A methionine set among acidic residues on a helix marked the binding site on the target, the acyl carrier protein of Phaeodactylum tricornutum. The binder was an antibody Fv.

Target sequence: MKDNFTRLQSIVGKQLGIDPSKVKLESDFGRELGADSLDVVELVMAIEDEFEVNIEDQSASQIATVQDVLNYLERN

Starting design: VH: QVQLQESGPGLVKPSETLSLTCTVSGFLSIKALWHWVRQAPGKGLEWLGVIDALGHTAYNTPFTSRLTISVDTSKNQFSLKLSSVTAADTAVYYCARTSRPTINHWGQGTLVTVSS VL: EIVLTQSPDFQSVTPKEKVTITCRASQSSYLPVHWYQQKPDQSPKLLIKHTSTLLSGIPSRFSGSGSGTDFTLTINSLEAEDAATYYCQQNDNSLYTFGQGTKLEIK

Modelled complex:
Amino acid sequence: MKDNFTRLQSIVGKQLGIDPSKVKLESDFGRELGADSLDVVELVMAIEDEFEVNIEDQSASQIATVQDVLNYLERN
Amino acid sequence: QVQLQESGPGLVKPSETLSLTCTVSGFLSIKALWHWVRQAPGKGLEWLGVIDALGHTAYNTPFTSRLTISVDTSKNQFSLKLSSVTAADTAVYYCARTSRPTINHWGQGTLVTVSS
Amino acid sequence: EIVLTQSPDFQSVTPKEKVTITCRASQSSYLPVHWYQQKPDQSPKLLIKHTSTLLSGIPSRFSGSGSGTDFTLTINSLEAEDAATYYCQQNDNSLYTFGQGTKLEIK
Repeated sequence: MKDNFTRLQSIVGKQLGIDPSKVKLESDFGRELGADSLDVVELVMAIEDEFEVNIEDQSASQIATVQDVLNYLERN
Repeated sequence: QVQLQESGPGLVKPSETLSLTCTVSGFLSIKALWHWVRQAPGKGLEWLGVIDALGHTAYNTPFTSRLTISVDTSKNQFSLKLSSVTAADTAVYYCARTSRPTINHWGQGTLVTVSS
Repeated sequence: EIVLTQSPDFQSVTPKEKVTITCRASQSSYLPVHWYQQKPDQSPKLLIKHTSTLLSGIPSRFSGSGSGTDFTLTINSLEAEDAATYYCQQNDNSLYTFGQGTKLEIK
């Protein structure tokens, strides 16, 4: 089974049209990976669907980096 | 139990602006997208555009010059303005919500007729 | 950019028969297709998400399949209440596209 980081790299790469290998733990979706607001909303939806989780608005609003998503998934 | 309700004038004159509002019974979640879709009589569904809770939009290409979608989070509403309408813009207009990337909630629709 | 073309546009069918509706994407993509049912004077209703996943409460006679450019919606043993218009849908980079629709009527 792929670990969560590898799965997340794939989702982010697919959603943002970038090479998954360029997605790092500290990568900021907006500033570094070029995601606009709609991209981030759709990314959160794709993460919820892939990992079968519900990311409440407060948690979703605090997501800025790949590490933020991984921290959420490991805790939940 | 999100419910969406379209409101606005049912009759608009040619060359004027069609203006509709969608009222959301919950709140405008930042992890959802809010759509306008229309359907001309006897025709299929036509996606118009989408907005997030922060005001960012994407529009279907034919409508980019005439369509404005906006959001008012204090009222839990999002709105559509379509300028320079013609009879071809006569349709039932739906507002809708996407979450878990499907369009999974729809309003009941409101008919807007463009006629002199 | 993607155009979804459904076939047939219209089909008149007898109850209990099997019905197959196709949806073809103009570009090969790995994106799923979603299927909606719309009865006269009603809002569309999501039936199937992600090509093959039935929504809760949807009768098991409905199924979806496909990959690449070709997708199908199948109704095994059609019932009178299934008379409706059916739409396939994809979204790519925040742009949403519907097929032109397939109307089913009961003979």

All structures and outcomes here were predicted by computation, and none was measured. Binder residues carry a VH or VL label, and unlabelled residues belong to the target. Numbering runs sequentially along each chain, without an antibody scheme. Each mutant was made from, and compared with, the baseline, meaning the best design at that point.

## VL N93H

The mutation VL N93H, in CDR-L3, strengthened the modelled interaction. Asparagine had only grazed the target's E42, whereas histidine hydrogen-bonded to the backbone of G34 and rested against D39. Its polar ring may have suited this junction of loop and helix. This mutant became the baseline.

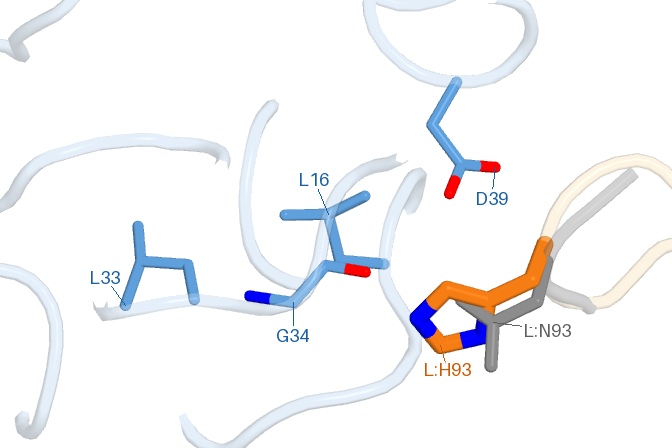
VL N93H, with the old side chain in gray, the new one in orange, and target L16, L33, G34 and D39 in blue. These views use one predicted model apiece and draw its polar contacts as dashes; some don't hold up in repeat predictions, and the text doesn't count them.

## VL H93Y

With VL H93Y at the same position, the modelled interaction got weaker. Tyrosine gave up G34 and D39 to lie against L16 and hydrogen-bond to its backbone. The longer ring apparently found a less useful partner, and histidine stayed.

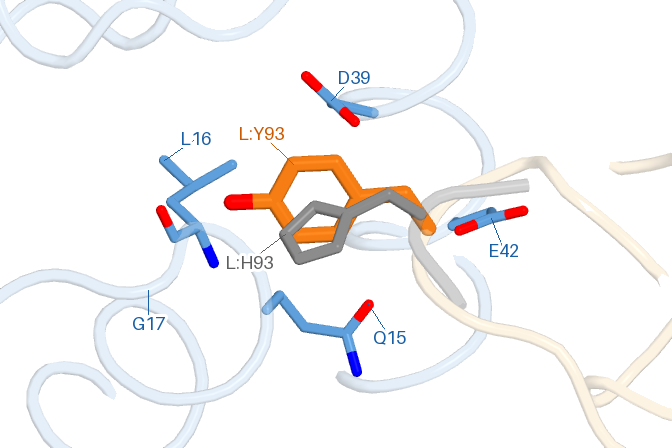
VL H93Y near target Q15, L16, G17, D39 and E42.

## VL Y96T

VL Y96T, also in CDR-L3, left the predicted interaction about the same. Tyrosine had hydrogen-bonded to E42, while the shorter threonine made no lasting contact, so that bond seemed dispensable here. The baseline kept tyrosine.

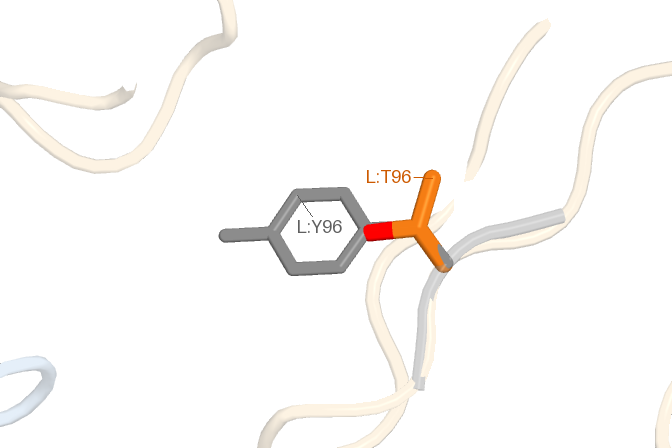
VL Y96T, with no target residue close enough to be drawn.

## VH R100S

In CDR-H3, VH R100S made little difference to modelled strength and was set aside. Arginine had leaned on E48 and D49, and serine merely brushed M45 and D49. A positive charge near acids had evidently added little in this baseline.

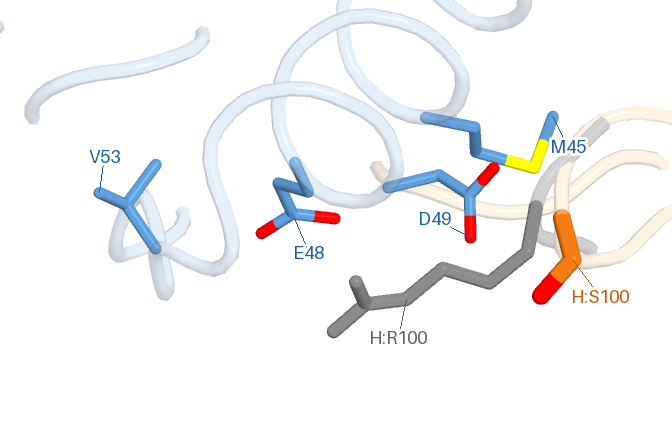
VH R100S beside target M45, E48, D49 and V53.

## VH P101K

The modelled interaction weakened with VH P101K, one position along. Proline had nestled against Q15, M45 and A46. Lysine retained M45 and A46 and formed a salt bridge with E42, but lost Q15. The charge pair probably could not compensate for losing a compact ring that restrains the backbone. Proline remained.

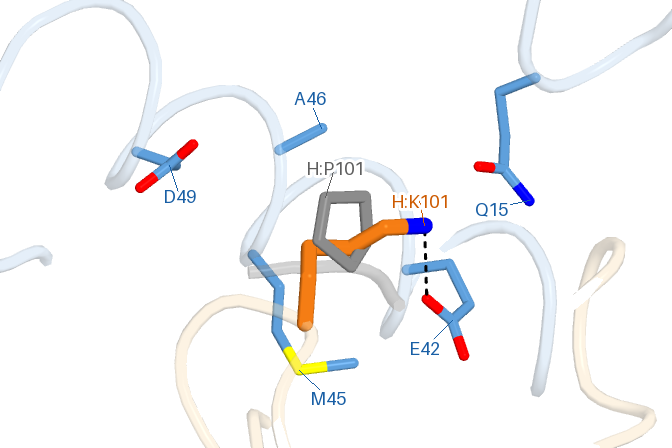
VH P101K among target Q15, E42, M45, A46 and D49.

## VL N91K

VL N91K, in CDR-L3, gave a stronger modelled interaction. Where asparagine had scarcely reached E42, lysine formed salt bridges with D39 and E42 and a hydrogen bond to the backbone of Q15. These acids lie about a helical turn apart, an arrangement that plausibly let one long, positive side chain engage both. The mutation was carried forward.

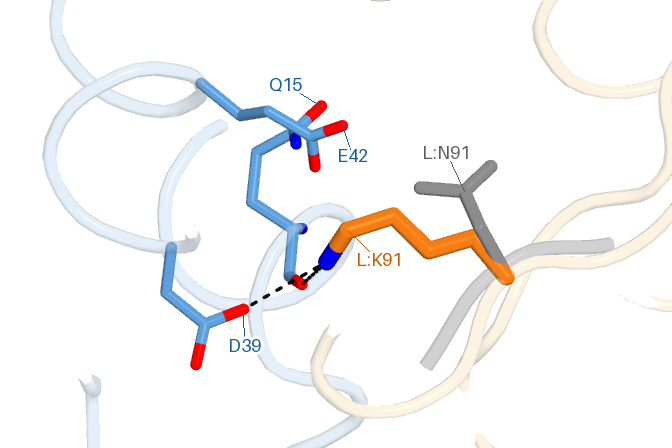
VL N91K with target Q15, D39 and E42.

## VH P101V

Predicted binding weakened with VH P101V, which was dropped. Proline had touched Q15, E42, M45 and A46, but valine held only M45. Nearby, VH R100 traded its D49 salt bridge for contact with E48, while VH I30 gained a backbone hydrogen bond to D57. Being small and nonpolar seemed insufficient to replace proline.

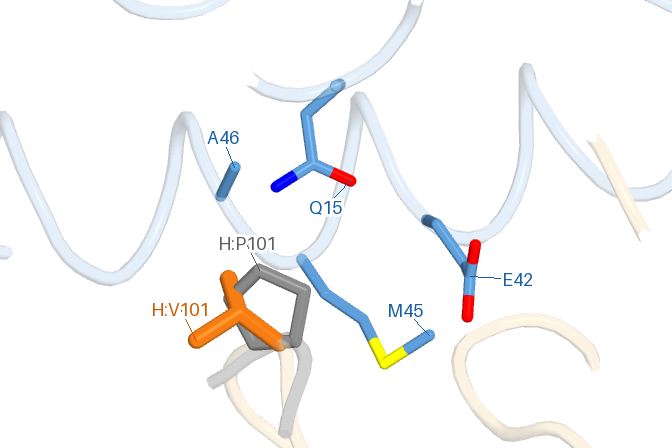
VH P101V facing target Q15, E42, M45 and A46.

## VH I30E and VH L33M

Together, the CDR-H1 mutations VH I30E and VH L33M made the modelled interaction far weaker. Isoleucine had rested against D57, and glutamate put a like charge beside that acid. Methionine kept leucine's contacts with V41 and E42 but exchanged M45 for L38. VH T98 also lost M45, and VH P101 lost E42 and M45. Repulsion and disturbed packing were both plausible causes, but the pairing could not separate them. Neither mutation was kept.

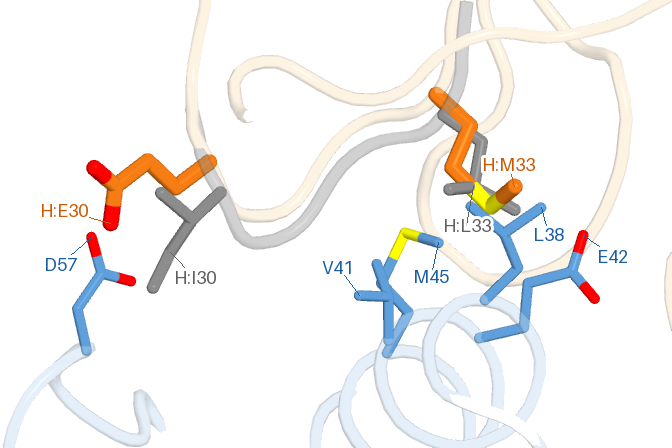
VH I30E and VH L33M with target L38, V41, E42, M45 and D57.

## VH T102G and VL K49Y

Combining VH T102G in CDR-H3 with VL K49Y in the framework made the modelled interaction stronger. Threonine had lacked a stable contact, and glycine only skimmed E42. Tyrosine replaced lysine's salt bridge to D49 with a hydrogen bond and packing. VL H50 gained contact with K14 and a hydrogen bond to Q15, although VH L33 and VH P101 lost packing against E42, as did VH R100 against D49. The interface may have settled differently, and neither mutation could be credited alone. Both entered the baseline.

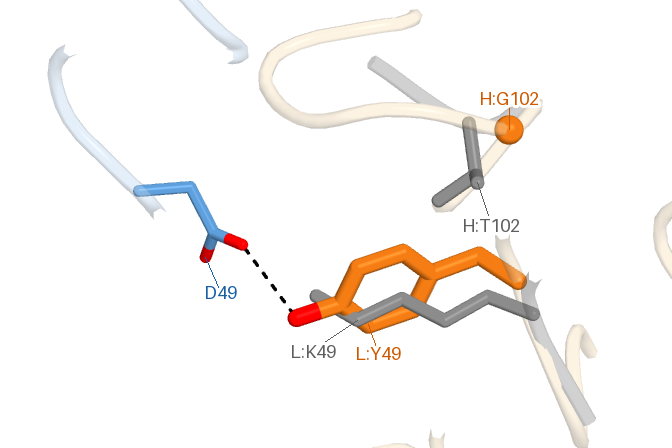
VL K49Y and VH T102G, shown with target D49.

## VH S99Y

A weaker modelled interaction followed VH S99Y in CDR-H3. Tyrosine packed against M45, which serine had hardly met, and VH L33 and VH R100 gained packing too. However, VH P101 left A46 and VL Y49 lost its hold on D49. The added bulk probably displaced more useful contacts, so serine stayed.

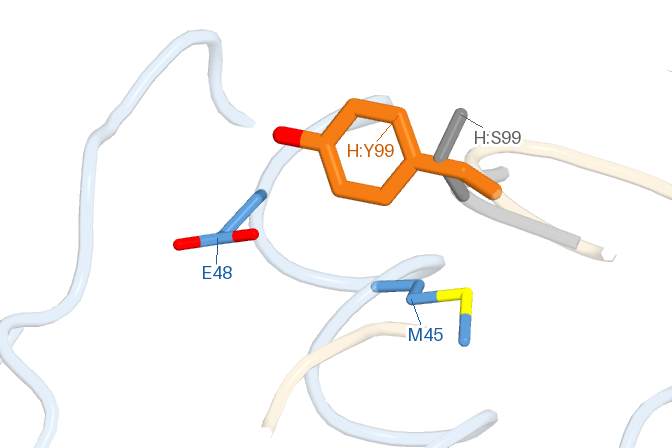
VH S99Y next to target M45 and E48.

## VH K31G

Predicted strength was essentially unchanged by VH K31G in CDR-H1. Lysine had made a salt bridge with E48 and hydrogen bonds to N54 and the backbone of I55. Glycine made only glancing contact with V41, M45 and D57. The contacts did not explain why this cost so little. Lysine was retained.

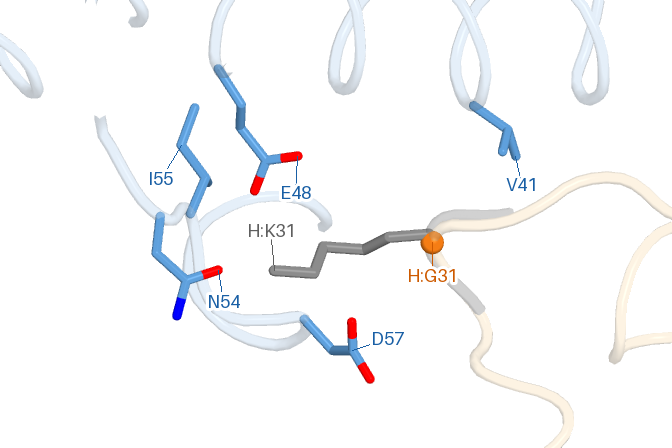
VH K31G near target V41, E48, N54, I55 and D57.

## VL H93N

The reversion VL H93N left the modelled interaction roughly level and was not adopted. Histidine's contacts with G34 and D39 disappeared, and asparagine found no steady partner. VL S94 gained a hydrogen bond to D39 while losing L38. Histidine's earlier advantage thus seemed to depend on context, perhaps because VL K91 now also engaged D39.

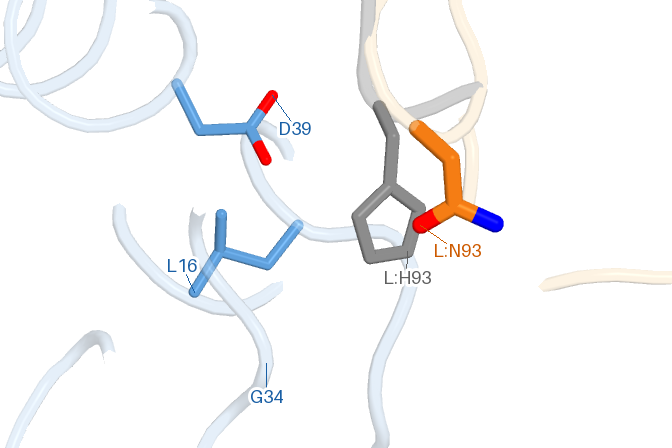
VL H93N beside target L16, G34 and D39.

## VH A32S

VH A32S, in CDR-H1, had no clear effect on predicted binding. Alanine and serine both just brushed V41 and M45, and the added hydroxyl found no hydrogen-bond partner on the target. The baseline stood.

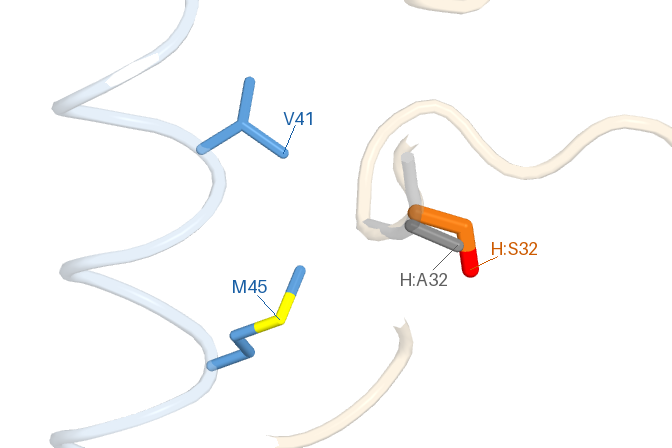
VH A32S with target V41 and M45.

## VH P101R

The modelled interaction became much weaker with VH P101R. Arginine formed a salt bridge with D49 in place of proline's packing against A46 and D49. Meanwhile VH T98 lost E42 and M45, and VL Y49 lost its hydrogen bond to D49. The long side chain likely disrupted its neighbours, and the mutant was discarded.

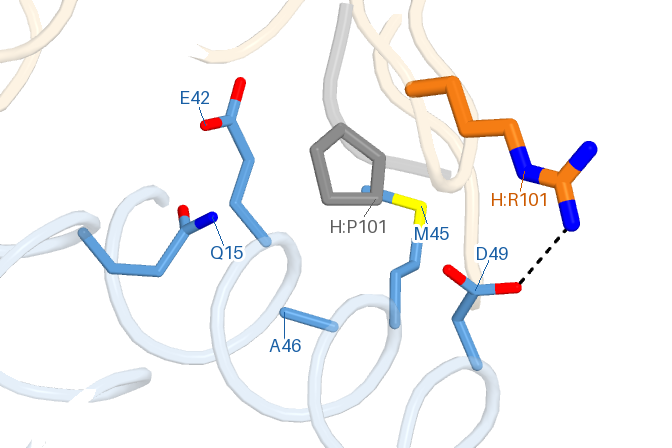
VH P101R among target Q15, E42, M45, A46 and D49.

## VH A58R and VL H50Y

Pairing VH A58R in CDR-H2 with VL H50Y in CDR-L2 kept modelled strength about where it was. Alanine had grazed L38, whereas arginine made a salt bridge with D36. Tyrosine preserved histidine's contacts with K14 and Q15 and added packing against I11 and Q15. Why these additions brought no gain was unclear, and neither was carried forward.

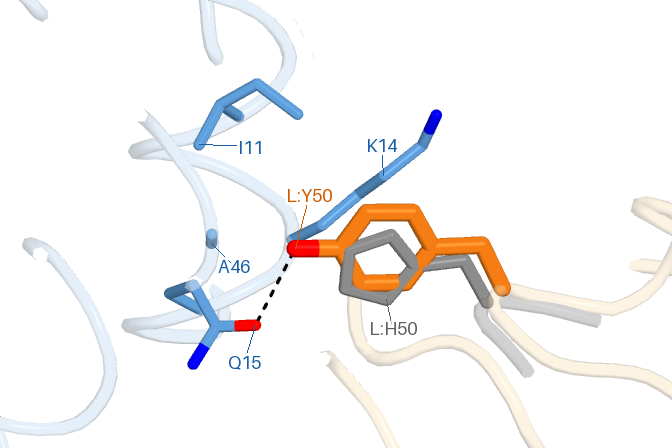
VL H50Y near target I11, K14, Q15 and A46.

## VH L33I

The predicted interaction held steady with VH L33I in CDR-H1. Isoleucine kept leucine's contact with V41 and added L38 and E42, while VL H93 gained a hydrogen bond to D39. Either branched hydrophobic side chain appeared adequate, and leucine stayed.

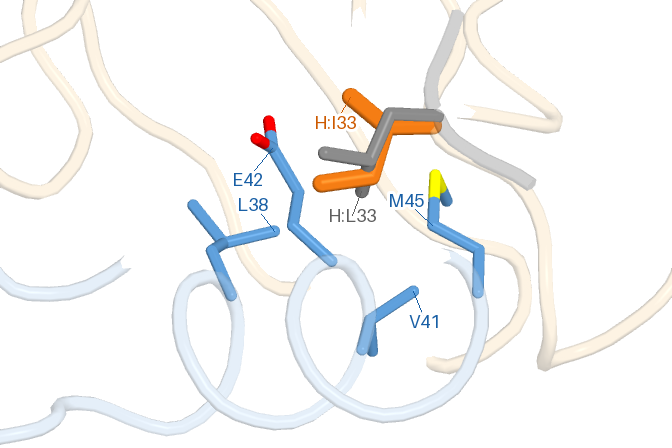
VH L33I against target L38, V41, E42 and M45.

## VH P101Y

VH P101Y greatly weakened the modelled interaction and was not kept. Tyrosine preserved proline's packing against A46 and D49 and added a hydrogen bond to D49, but VL Y49 lost its contacts with that acid. The tyrosines may have competed for it, and new contacts at VH L33 and VL K91 did not make up the difference.

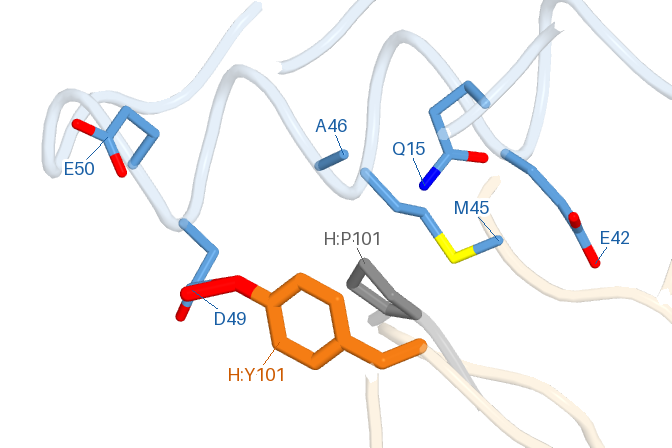
VH P101Y with target Q15, E42, M45, A46, D49 and E50.

## The final design and the target's preferences

The best design of the series carried VH T102G, VL K49Y, VL N91K and VL N93H. Its modelled interaction was far stronger than the starting design's, and its interface was predicted with confidence.

Final design: VH: QVQLQESGPGLVKPSETLSLTCTVSGFLSIKALWHWVRQAPGKGLEWLGVIDALGHTAYNTPFTSRLTISVDTSKNQFSLKLSSVTAADTAVYYCARTSRPGINHWGQGTLVTVSS VL: EIVLTQSPDFQSVTPKEKVTITCRASQSSYLPVHWYQQKPDQSPKLLIYHTSTLLSGIPSRFSGSGSGTDFTLTINSLEAEDAATYYCQQKDHSLYTFGQGTKLEIK

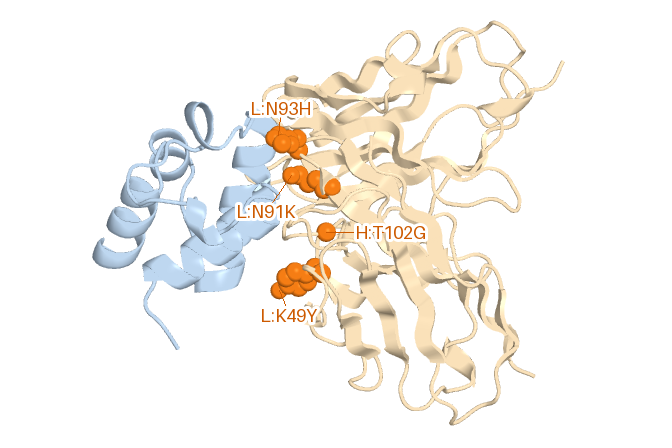
The whole final complex, with the target in pale blue, the binder in pale orange and side chains that differ from the start as orange spheres.

The predictions favored a binder that paired with the target's acids while fitting closely along the helix around M45. That meant lysine at VL 91 for D39 and E42, VH T98 against E42 and M45, and proline at VH 101 against A46 and D49. Tyrosine at VL 49, contacting D49, was favored together with glycine at VH 102. Leucine or isoleucine suited VH 33 beside V41, while histidine at VL 93 helped in one context and mattered little in another.

The models argued against tyrosine at VH 99 or VL 93, and against glutamate at VH 30, beside D57, combined with methionine at VH 33. Most consistently, they disfavored every replacement tried for VH P101, even those that made a salt bridge. On this acidic surface, extra positive charge or extra contact was not enough to strengthen predicted binding, and preserving the compact fit of CDR-H3 appeared to matter more.